The binder covered a pocket and its rim on a bacterial protein of the nuclear transport factor 2 family. Aromatic side chains lined the pocket, helices formed a largely hydrophobic lip, and polar loops and an acidic stretch near the C-terminus completed the rim. Nothing here was measured: all structures and binding effects were computational predictions.

Target: MISRKAGDRFAREWEASWNSHDIDRIIGHYAEDVVLVSPIAGELLGDPEVRGIEPVRQYFTKGLQAYPDLRFEVLDVLCGVDSIVLHYVNQNGTRASEFMQLDPEGKVVRMVAHYSDTERGV

Starting antibody Fv: VH: EVQLVESGGGLVQPGGSLRLSCAASGFTISNRYIHWVRQAPGKGLEWVASIYPSSGSTSYADSVKGRFTISADTSKNTAYLQMNSLRAEDTAVYYCARSGRSGYYDAFFPGIGPFDYWGQGTLVTVSS VL: DIQMTQSPSSLSASVGDRVTITCRASQSIGKFLAWYQQKPGKAPKLLIYSATSLQSGVPSRFSGSRSGTDFTLTISSLQPEDFATYYCQQLLIFPLTFGQGTKVEIK

Backbone model:
Amino acid sequence: MISRKAGDRFAREWEASWNSHDIDRIIGHYAEDVVLVSPIAGELLGDPEVRGIEPVRQYFTKGLQAYPDLRFEVLDVLCGVDSIVLHYVNQNGTRASEFMQLDPEGKVVRMVAHYSDTERGV
Amino acid sequence: EVQLVESGGGLVQPGGSLRLSCAASGFTISNRYIHWVRQAPGKGLEWVASIYPSSGSTSYADSVKGRFTISADTSKNTAYLQMNSLRAEDTAVYYCARSGRSGYYDAFFPGIGPFDYWGQGTLVTVSS
Amino acid sequence: DIQMTQSPSSLSASVGDRVTITCRASQSIGKFLAWYQQKPGKAPKLLIYSATSLQSGVPSRFSGSRSGTDFTLTISSLQPEDFATYYCQQLLIFPLTFGQGTKVEIK
Repeated sequence: MISRKAGDRFAREWEASWNSHDIDRIIGHYAEDVVLVSPIAGELLGDPEVRGIEPVRQYFTKGLQAYPDLRFEVLDVLCGVDSIVLHYVNQNGTRASEFMQLDPEGKVVRMVAHYSDTERGV
Repeated sequence: EVQLVESGGGLVQPGGSLRLSCAASGFTISNRYIHWVRQAPGKGLEWVASIYPSSGSTSYADSVKGRFTISADTSKNTAYLQMNSLRAEDTAVYYCARSGRSGYYDAFFPGIGPFDYWGQGTLVTVSS
Repeated sequence: DIQMTQSPSSLSASVGDRVTITCRASQSIGKFLAWYQQKPGKAPKLLIYSATSLQSGVPSRFSGSRSGTDFTLTISSLQPEDFATYYCQQLLIFPLTFGQGTKVEIK
């Protein structure tokens, strides 16, 4: 069981690393064999799974370069046996939840992005 | 009703400067991208610059980088384009536009919303 | 930078014709594409967003579709008010590039 203290520490550092826009700080929390699952990766790369730390670094780097205003605020952290779910909002008010499977060293081995809805123009 | 009104266009000599304004009404510019798009006579649309006023984040086309500055004054609900070192190829109608909200989301690739409202445009002519 | 290649650059058509305009992205942009209509002397008007979604107030004869990096705007039965220039735009990353435009003219 991931403790609440450990989950909160992870969430705080995850938020800080992303909001620093420092790619090395961000990927330091991910395992070498990490798998990221994202609907947008499927549309952009032809495969919803991004496998391995170097492809994930490249994917995140593209996002940081594309969106210099990208910012996250963690709203809640849910802890499981060996995983967490981060519930957060970005700078545009878009909500997301991210399932993260952790290894014994606390590094992310699998990350699955979830989104609540699509927003239409207005 | 949502409106954008450009002003500040006119005739200017090469090397000169102009400041364009985009006055917004019917919405608050703070949490929306505001864009400048230009169209040379008889030509297509060219994106020029964007600002996200609440963060101050800006982006520029390579053709104007270092010469043009986009800015916003949220207290006046107005965006600006400061155009310096103007060249003949900058002659165009300049439109301001806002982004609607994106219809698709990813935490790491949120995208830019479609330009759902445009102003009427203001003509900038750079000629000797 | 992502280039948007639009074709044809112009076409002539009659009222009632089915018109198809294509736009190709130089790399994958997902669904981050919009279509605009511009009449002479006027600002562009948003028709389609997210590649396939019809903007509020736009007639249902307009539709958008996507196959990979190829995007299509279709007008199922051309009306007199549809004679205009049409532009696609990618909205994934800066610079937010437009296609060069397609002028739809009366035959």

H: and L: mark the binder's heavy and light chains, and unprefixed residues are the target's. Numbering is sequential along each chain.

In the starting model, CDR-H3 reached into the pocket. H:F108 lay against W18, F72, E98 and M111, H:F109 sat along the helical lip, and H:D106 hydrogen-bonded to S38, Y59 and Y115. The light chain covered I40 and L44, and L:R66 formed a salt bridge with E43. Each mutant was made from the template, meaning the best design so far.

The binder with H:Y105->H + H:F109->Y was predicted to bind about as avidly as the template, which stayed unchanged. In CDR-H3, H:H105 only grazed I40 and Y115. H:Y109 kept the phenylalanine's packing and added hydrogen bonds to the backbone of Y59 and G63. Losses elsewhere, including the bond from the H:G111 backbone to Y67, may have offset that gain.

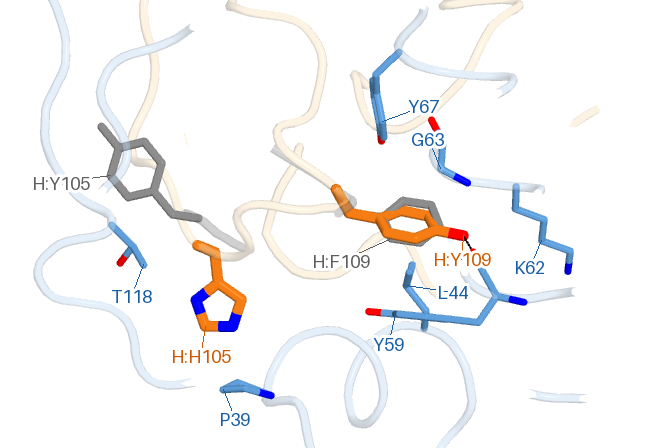
H:F109->Y + H:Y105->H near Y59, G63, Y67 and T118, with old side chains gray, new ones orange and target residues blue. Here and below, any dashes link polar atoms that lie close in one sampled model; some don't hold up in repeat predictions, and the text doesn't count them.

For H:Y104->A + L:I93->M, the takeaway was that predicted binding improved, and this mutant became the template. H:Y104 had only brushed T118 and E119, whereas the small alanine settled against D117. In CDR-L3, methionine rested on A66 as isoleucine had. A closer fit to the C-terminal stretch may have helped, but neither edit was tried alone.

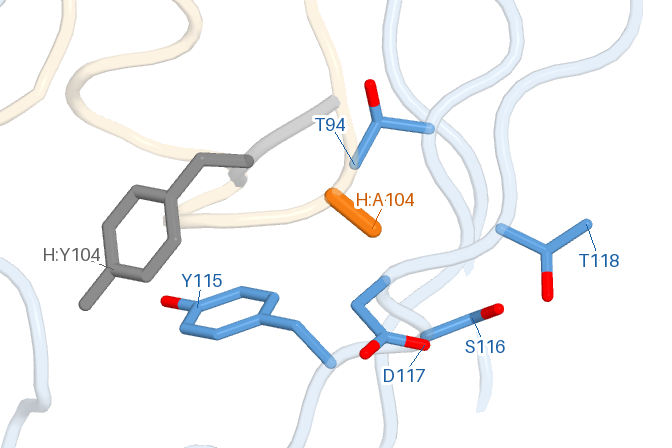
H:Y104->A near Y115, D117 and T118, with the old binder laid onto the new pose.

In the H:G111->L mutant, the modelled bond with the target was far stronger than in the template, and the edit was carried forward. The glycine's backbone had hydrogen-bonded to Y67, while the leucine found no lasting contact. The pose shifted: H:Y33 and H:S55 gained hydrogen bonds to N92, and H:S55 met Q91. Meanwhile H:D106 lost its bonds to S38 and Y59, and H:A107 left Y88. The benefit was probably indirect, perhaps from leucine favoring a different CDR-H3 shape.

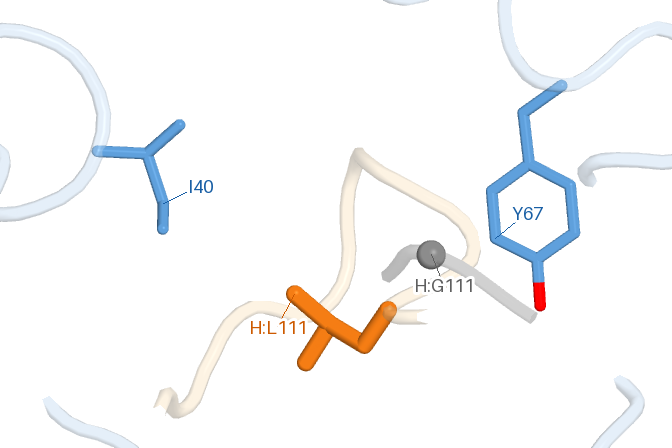
H:G111->L with target residues I40 and Y67.

Against the template, the H:Y105->E mutant lost on predicted affinity and was dropped. Tyrosine had lain against Y115 and D117, and glutamate lay against T94, Y115 and T118. Nearby, H:R101 and H:S102 lost hydrogen bonds to E119. A negative charge beside D117 and E119 plausibly unsettled this acidic edge, even though H:A107 regained Y88.

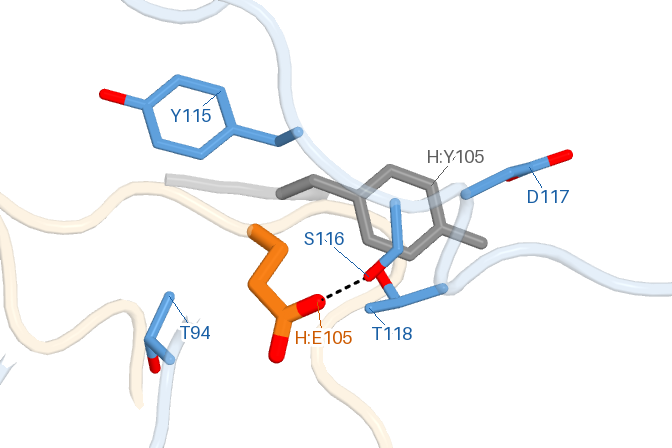
H:Y105->E beside T94, Y115, D117 and T118.

The H:R101->P + H:Y105->F + H:A107->P mutant was predicted to bind far worse, and no reliable pose emerged. In the template, H:R101 formed a salt bridge with D117, H:Y105 leaned on Y115 and D117, and the H:A107 backbone hydrogen-bonded to N90. Proline restricts the backbone and lacks an amide hydrogen, so it may have distorted the loop tip at H:107, though the edits could not be separated.

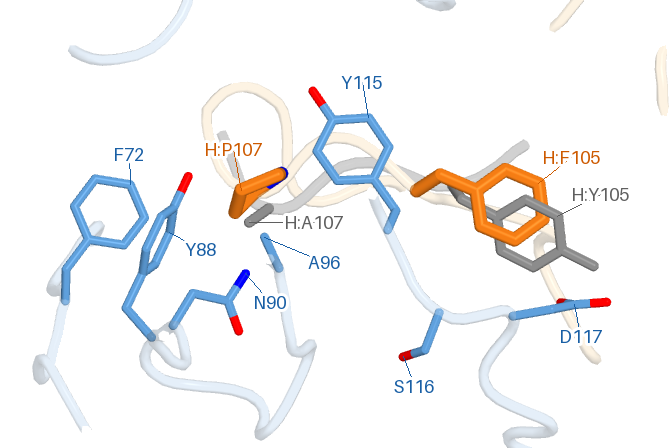
H:A107->P + H:Y105->F with Y88, N90, Y115 and D117.

The binder with L:G30->A was expected to bind far less avidly than the template. This CDR-L1 glycine had just skimmed E43 and L44, and the added methyl pressed on E43. Across the interface, H:Y33 and H:S55 lost their hydrogen bonds to N92, although other contacts formed with that loop. So large a cost suggested that a side chain here nudged the whole Fv, or that CDR-L1 needed glycine's backbone freedom.

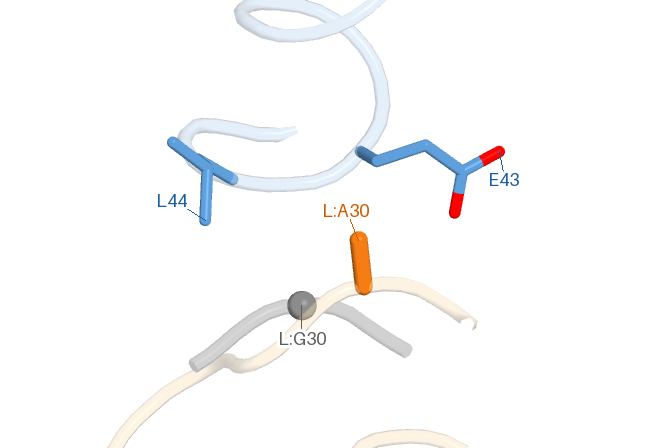
L:G30->A next to E43 and L44.

For H:Y52->N + H:F109->Q, the takeaway was that computed binding deteriorated sharply. The complex could not be modelled with confidence, leaving the new contacts unknown. H:Y52 in CDR-H2 had rested on N92, and H:F109 had nestled among I40, L44, Y59, K62, G63 and A66. Replacing both rings with smaller, polar amides probably gave up much of that packing.

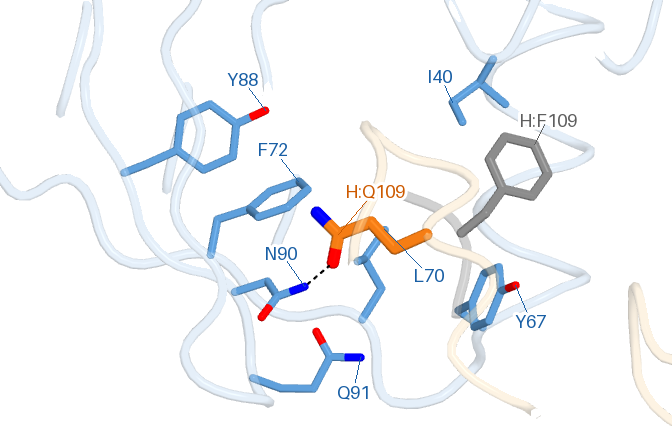
H:F109->Q with I40, Y67, L70, F72 and Y88.

In the H:F109->W + L:G30->F mutant, the predicted bond with the target was far weaker than in the template, and the pose was uncertain. Both edits added bulk near L44. Tryptophan may have overfilled the phenylalanine's site, but since even alanine had been costly at L:30, the light-chain edit could have been enough.

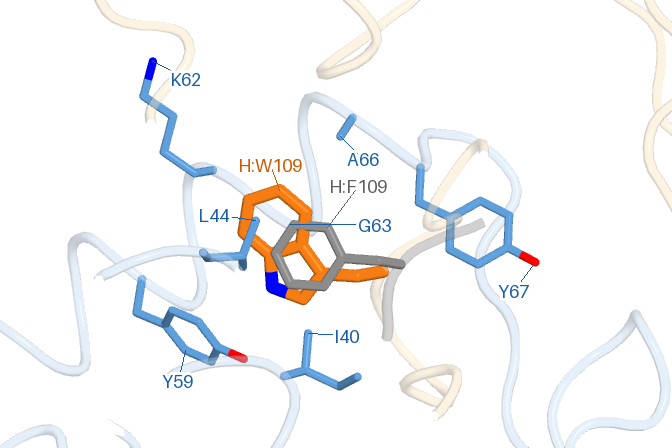
H:F109->W among I40, L44, Y59, K62 and Y67.

Against the template, the H:S102->T + H:Y105->F + L:L92->F mutant lost heavily on predicted affinity. H:S102 had hydrogen-bonded to E119 through both backbone and side chain, whereas threonine held no stable contact. H:F105 kept D117 but lost Y115. In CDR-L3, L:F92 reached K62 as well as L44, while L:S28 and L:M93 lost K62 and L:F32 left I40. Either the release of E119 or crowding at the lip could have contributed.

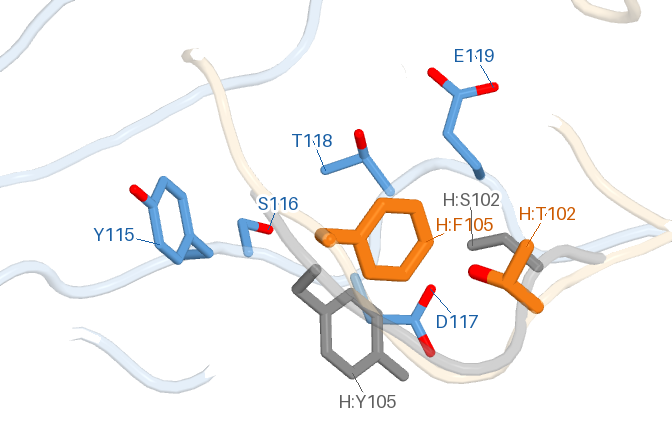
H:Y105->F + H:S102->T along the target from Y115 to E119.

The H:R32->Y + H:Y105->F + L:F32->L mutant was computed to bind far worse and gave no trustworthy pose. H:R32 in CDR-H1 had made no consistent contact, while L:F32 had covered I40, which a smaller leucine might do less well. H:Y105->F had again appeared in a much poorer mutant, but always with other edits, so its share remained unknown.

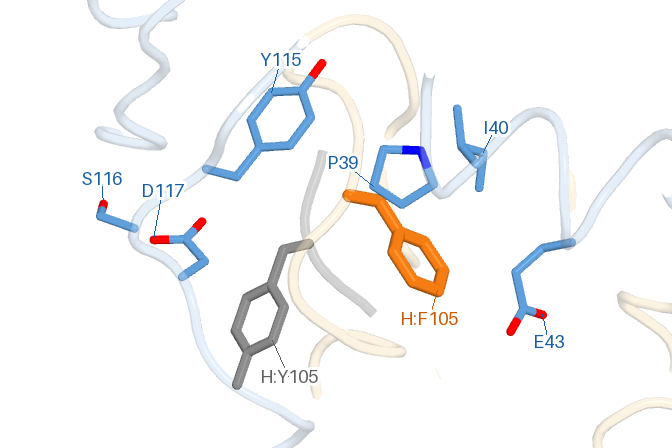
H:Y105->F with P39, I40, E43, Y115 and D117.

The binder with H:S55->T + L:G30->D was predicted to bind far less avidly than the template, and its placement was unresolved. H:S55 in CDR-H2 had fitted against Q91 and hydrogen-bonded to N92, a snug arrangement that a branched threonine might disturb. Aspartate at L:30 again displaced the glycine and presumably brought a negative charge close to E43.

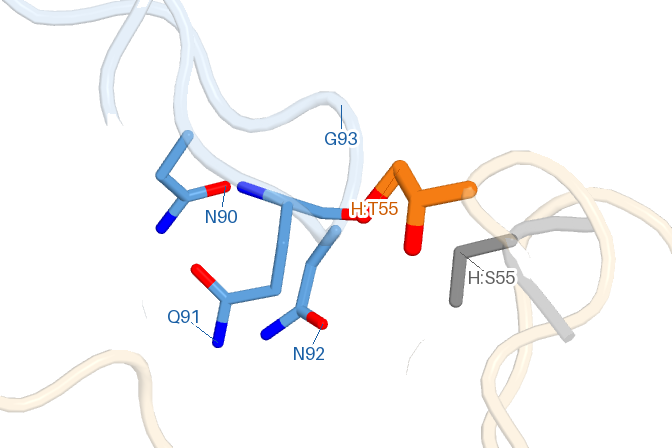
H:S55->T beside N90, Q91, N92 and G93.

For H:S55->E + H:P110->L, the takeaway was that modelled binding fell steeply, with no dependable pose to inspect. Glutamate was much longer than the serine that had fitted against Q91 and N92. H:P110 had lain on A66 and Y67 and may also have braced the turn of CDR-H3. Either change could have been responsible.

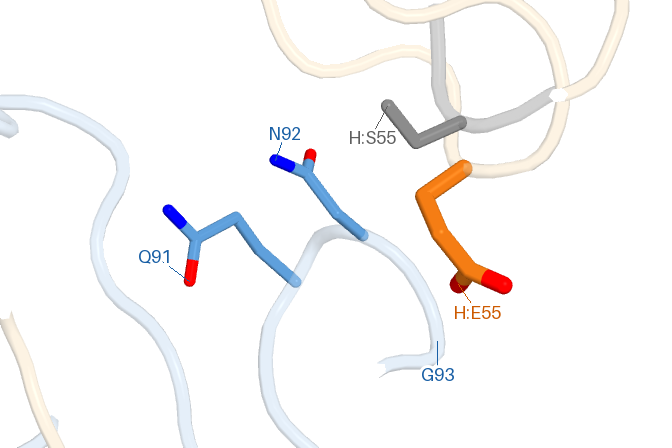
H:S55->E with Q91, N92 and G93.

In the H:A104->N + H:D106->L + H:F108->H mutant, the computed bond with the target was far weaker than in the template, and the binder could not be placed reliably. H:A104 had been only lightly in touch with I40 and E119, but the other edits altered the core. Leucine could not reproduce the side-chain hydrogen bond from H:D106 to Y115. Histidine, smaller and more polar than phenylalanine, probably suited the pocket of W18, F72 and Y88 less well.

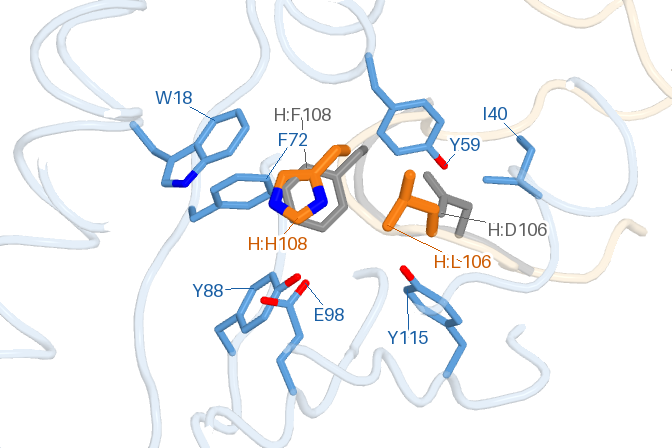
H:F108->H + H:D106->L among W18, Y59, F72, Y88 and Y115.

Against the template, the H:L111->R + L:F94->Y mutant lost by a wide margin on predicted affinity. Arginine formed a salt bridge with D117, while L:94 in CDR-L3 merely grazed A66 with either ring. H:D106 regained S38 and Y59 and H:A107 regained Y88, but H:S55 left Q91, and H:R101 and H:S102 lost hydrogen bonds to E119. This resembled a partial return to the starting arrangement, so arginine may have undone what leucine had achieved.

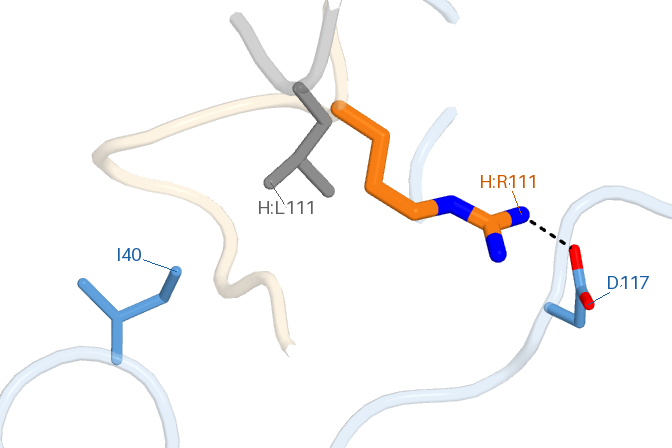
H:L111->R with I40 and D117.

The H:R101->P + H:A104->F + H:Y105->R mutant was predicted to bind better and became the template. Proline gave up the salt bridge with D117 and only brushed E119. H:F104 packed against P39 and E43, which alanine had not reached, and H:R105 lay along Y115, T118 and E119, where tyrosine had covered Y115 and D117. The H:A107 backbone also gained a hydrogen bond to Y115, and L:F32 met E43. The added ring and a positive charge by the acidic stretch plausibly helped, though neither was isolated. H:R101->P was evidently tolerable in this combination.

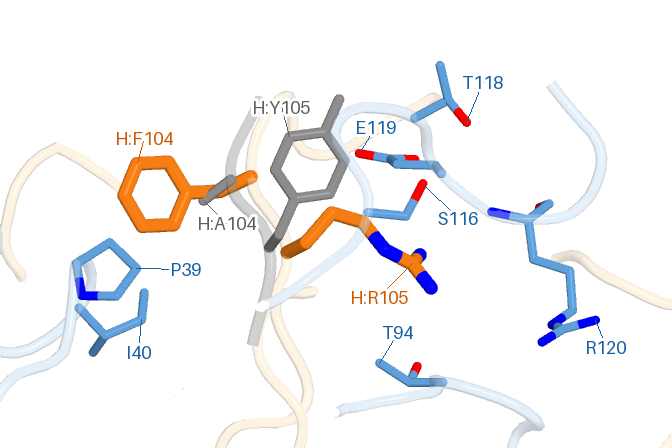
H:Y105->R + H:A104->F near P39, I40, T118 and E119.

That mutant was the best design overall and was predicted to bind far better than the start, with a confidently modelled interface. Relative to the start, it carried H:R101->P + H:Y104->F + H:Y105->R + H:G111->L + L:I93->M.

Final design: VH: EVQLVESGGGLVQPGGSLRLSCAASGFTISNRYIHWVRQAPGKGLEWVASIYPSSGSTSYADSVKGRFTISADTSKNTAYLQMNSLRAEDTAVYYCARSGPSGFRDAFFPLIGPFDYWGQGTLVTVSS VL: DIQMTQSPSSLSASVGDRVTITCRASQSIGKFLAWYQQKPGKAPKLLIYSATSLQSGVPSRFSGSRSGTDFTLTISSLQPEDFATYYCQQLLMFPLTFGQGTKVEIK

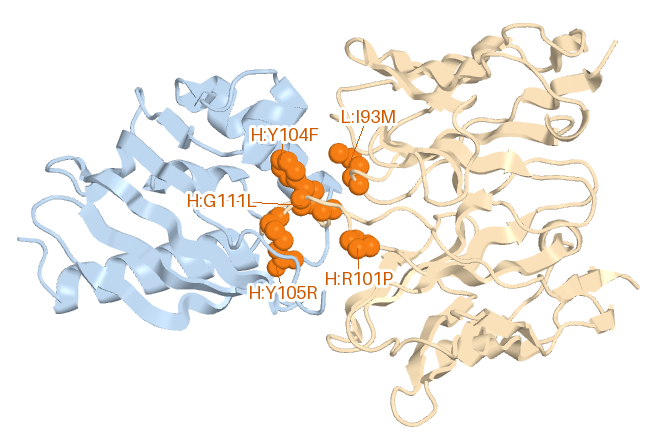
The whole final complex, with the target pale blue, the binder pale orange and side chains that differ from the start as orange spheres.

The predictions favored a binder anchored by CDR-H3, with H:F108 in the aromatic pocket, phenylalanine or possibly tyrosine at H:109 on the helical lip, H:P110 against A66 and Y67, and H:D106 bonded to Y115. Leucine at H:111, which touched I40 in the final model, gave the clearest single gain. Around the rim, they favored H:Y33, H:Y52 and a small H:S55 at N92, H:S102 at E119, and L:F32, L:L92 and L:M93 over the lip, with L:R66 paired to E43. Phenylalanine at H:104 and arginine at H:105 were favored as part of a combination. The clearest things to avoid were a side chain at L:30 and an acid at H:105. Combined edits also argued against smaller polar replacements for H:F108 or H:F109, larger residues at H:55, proline at H:107 and arginine at H:111.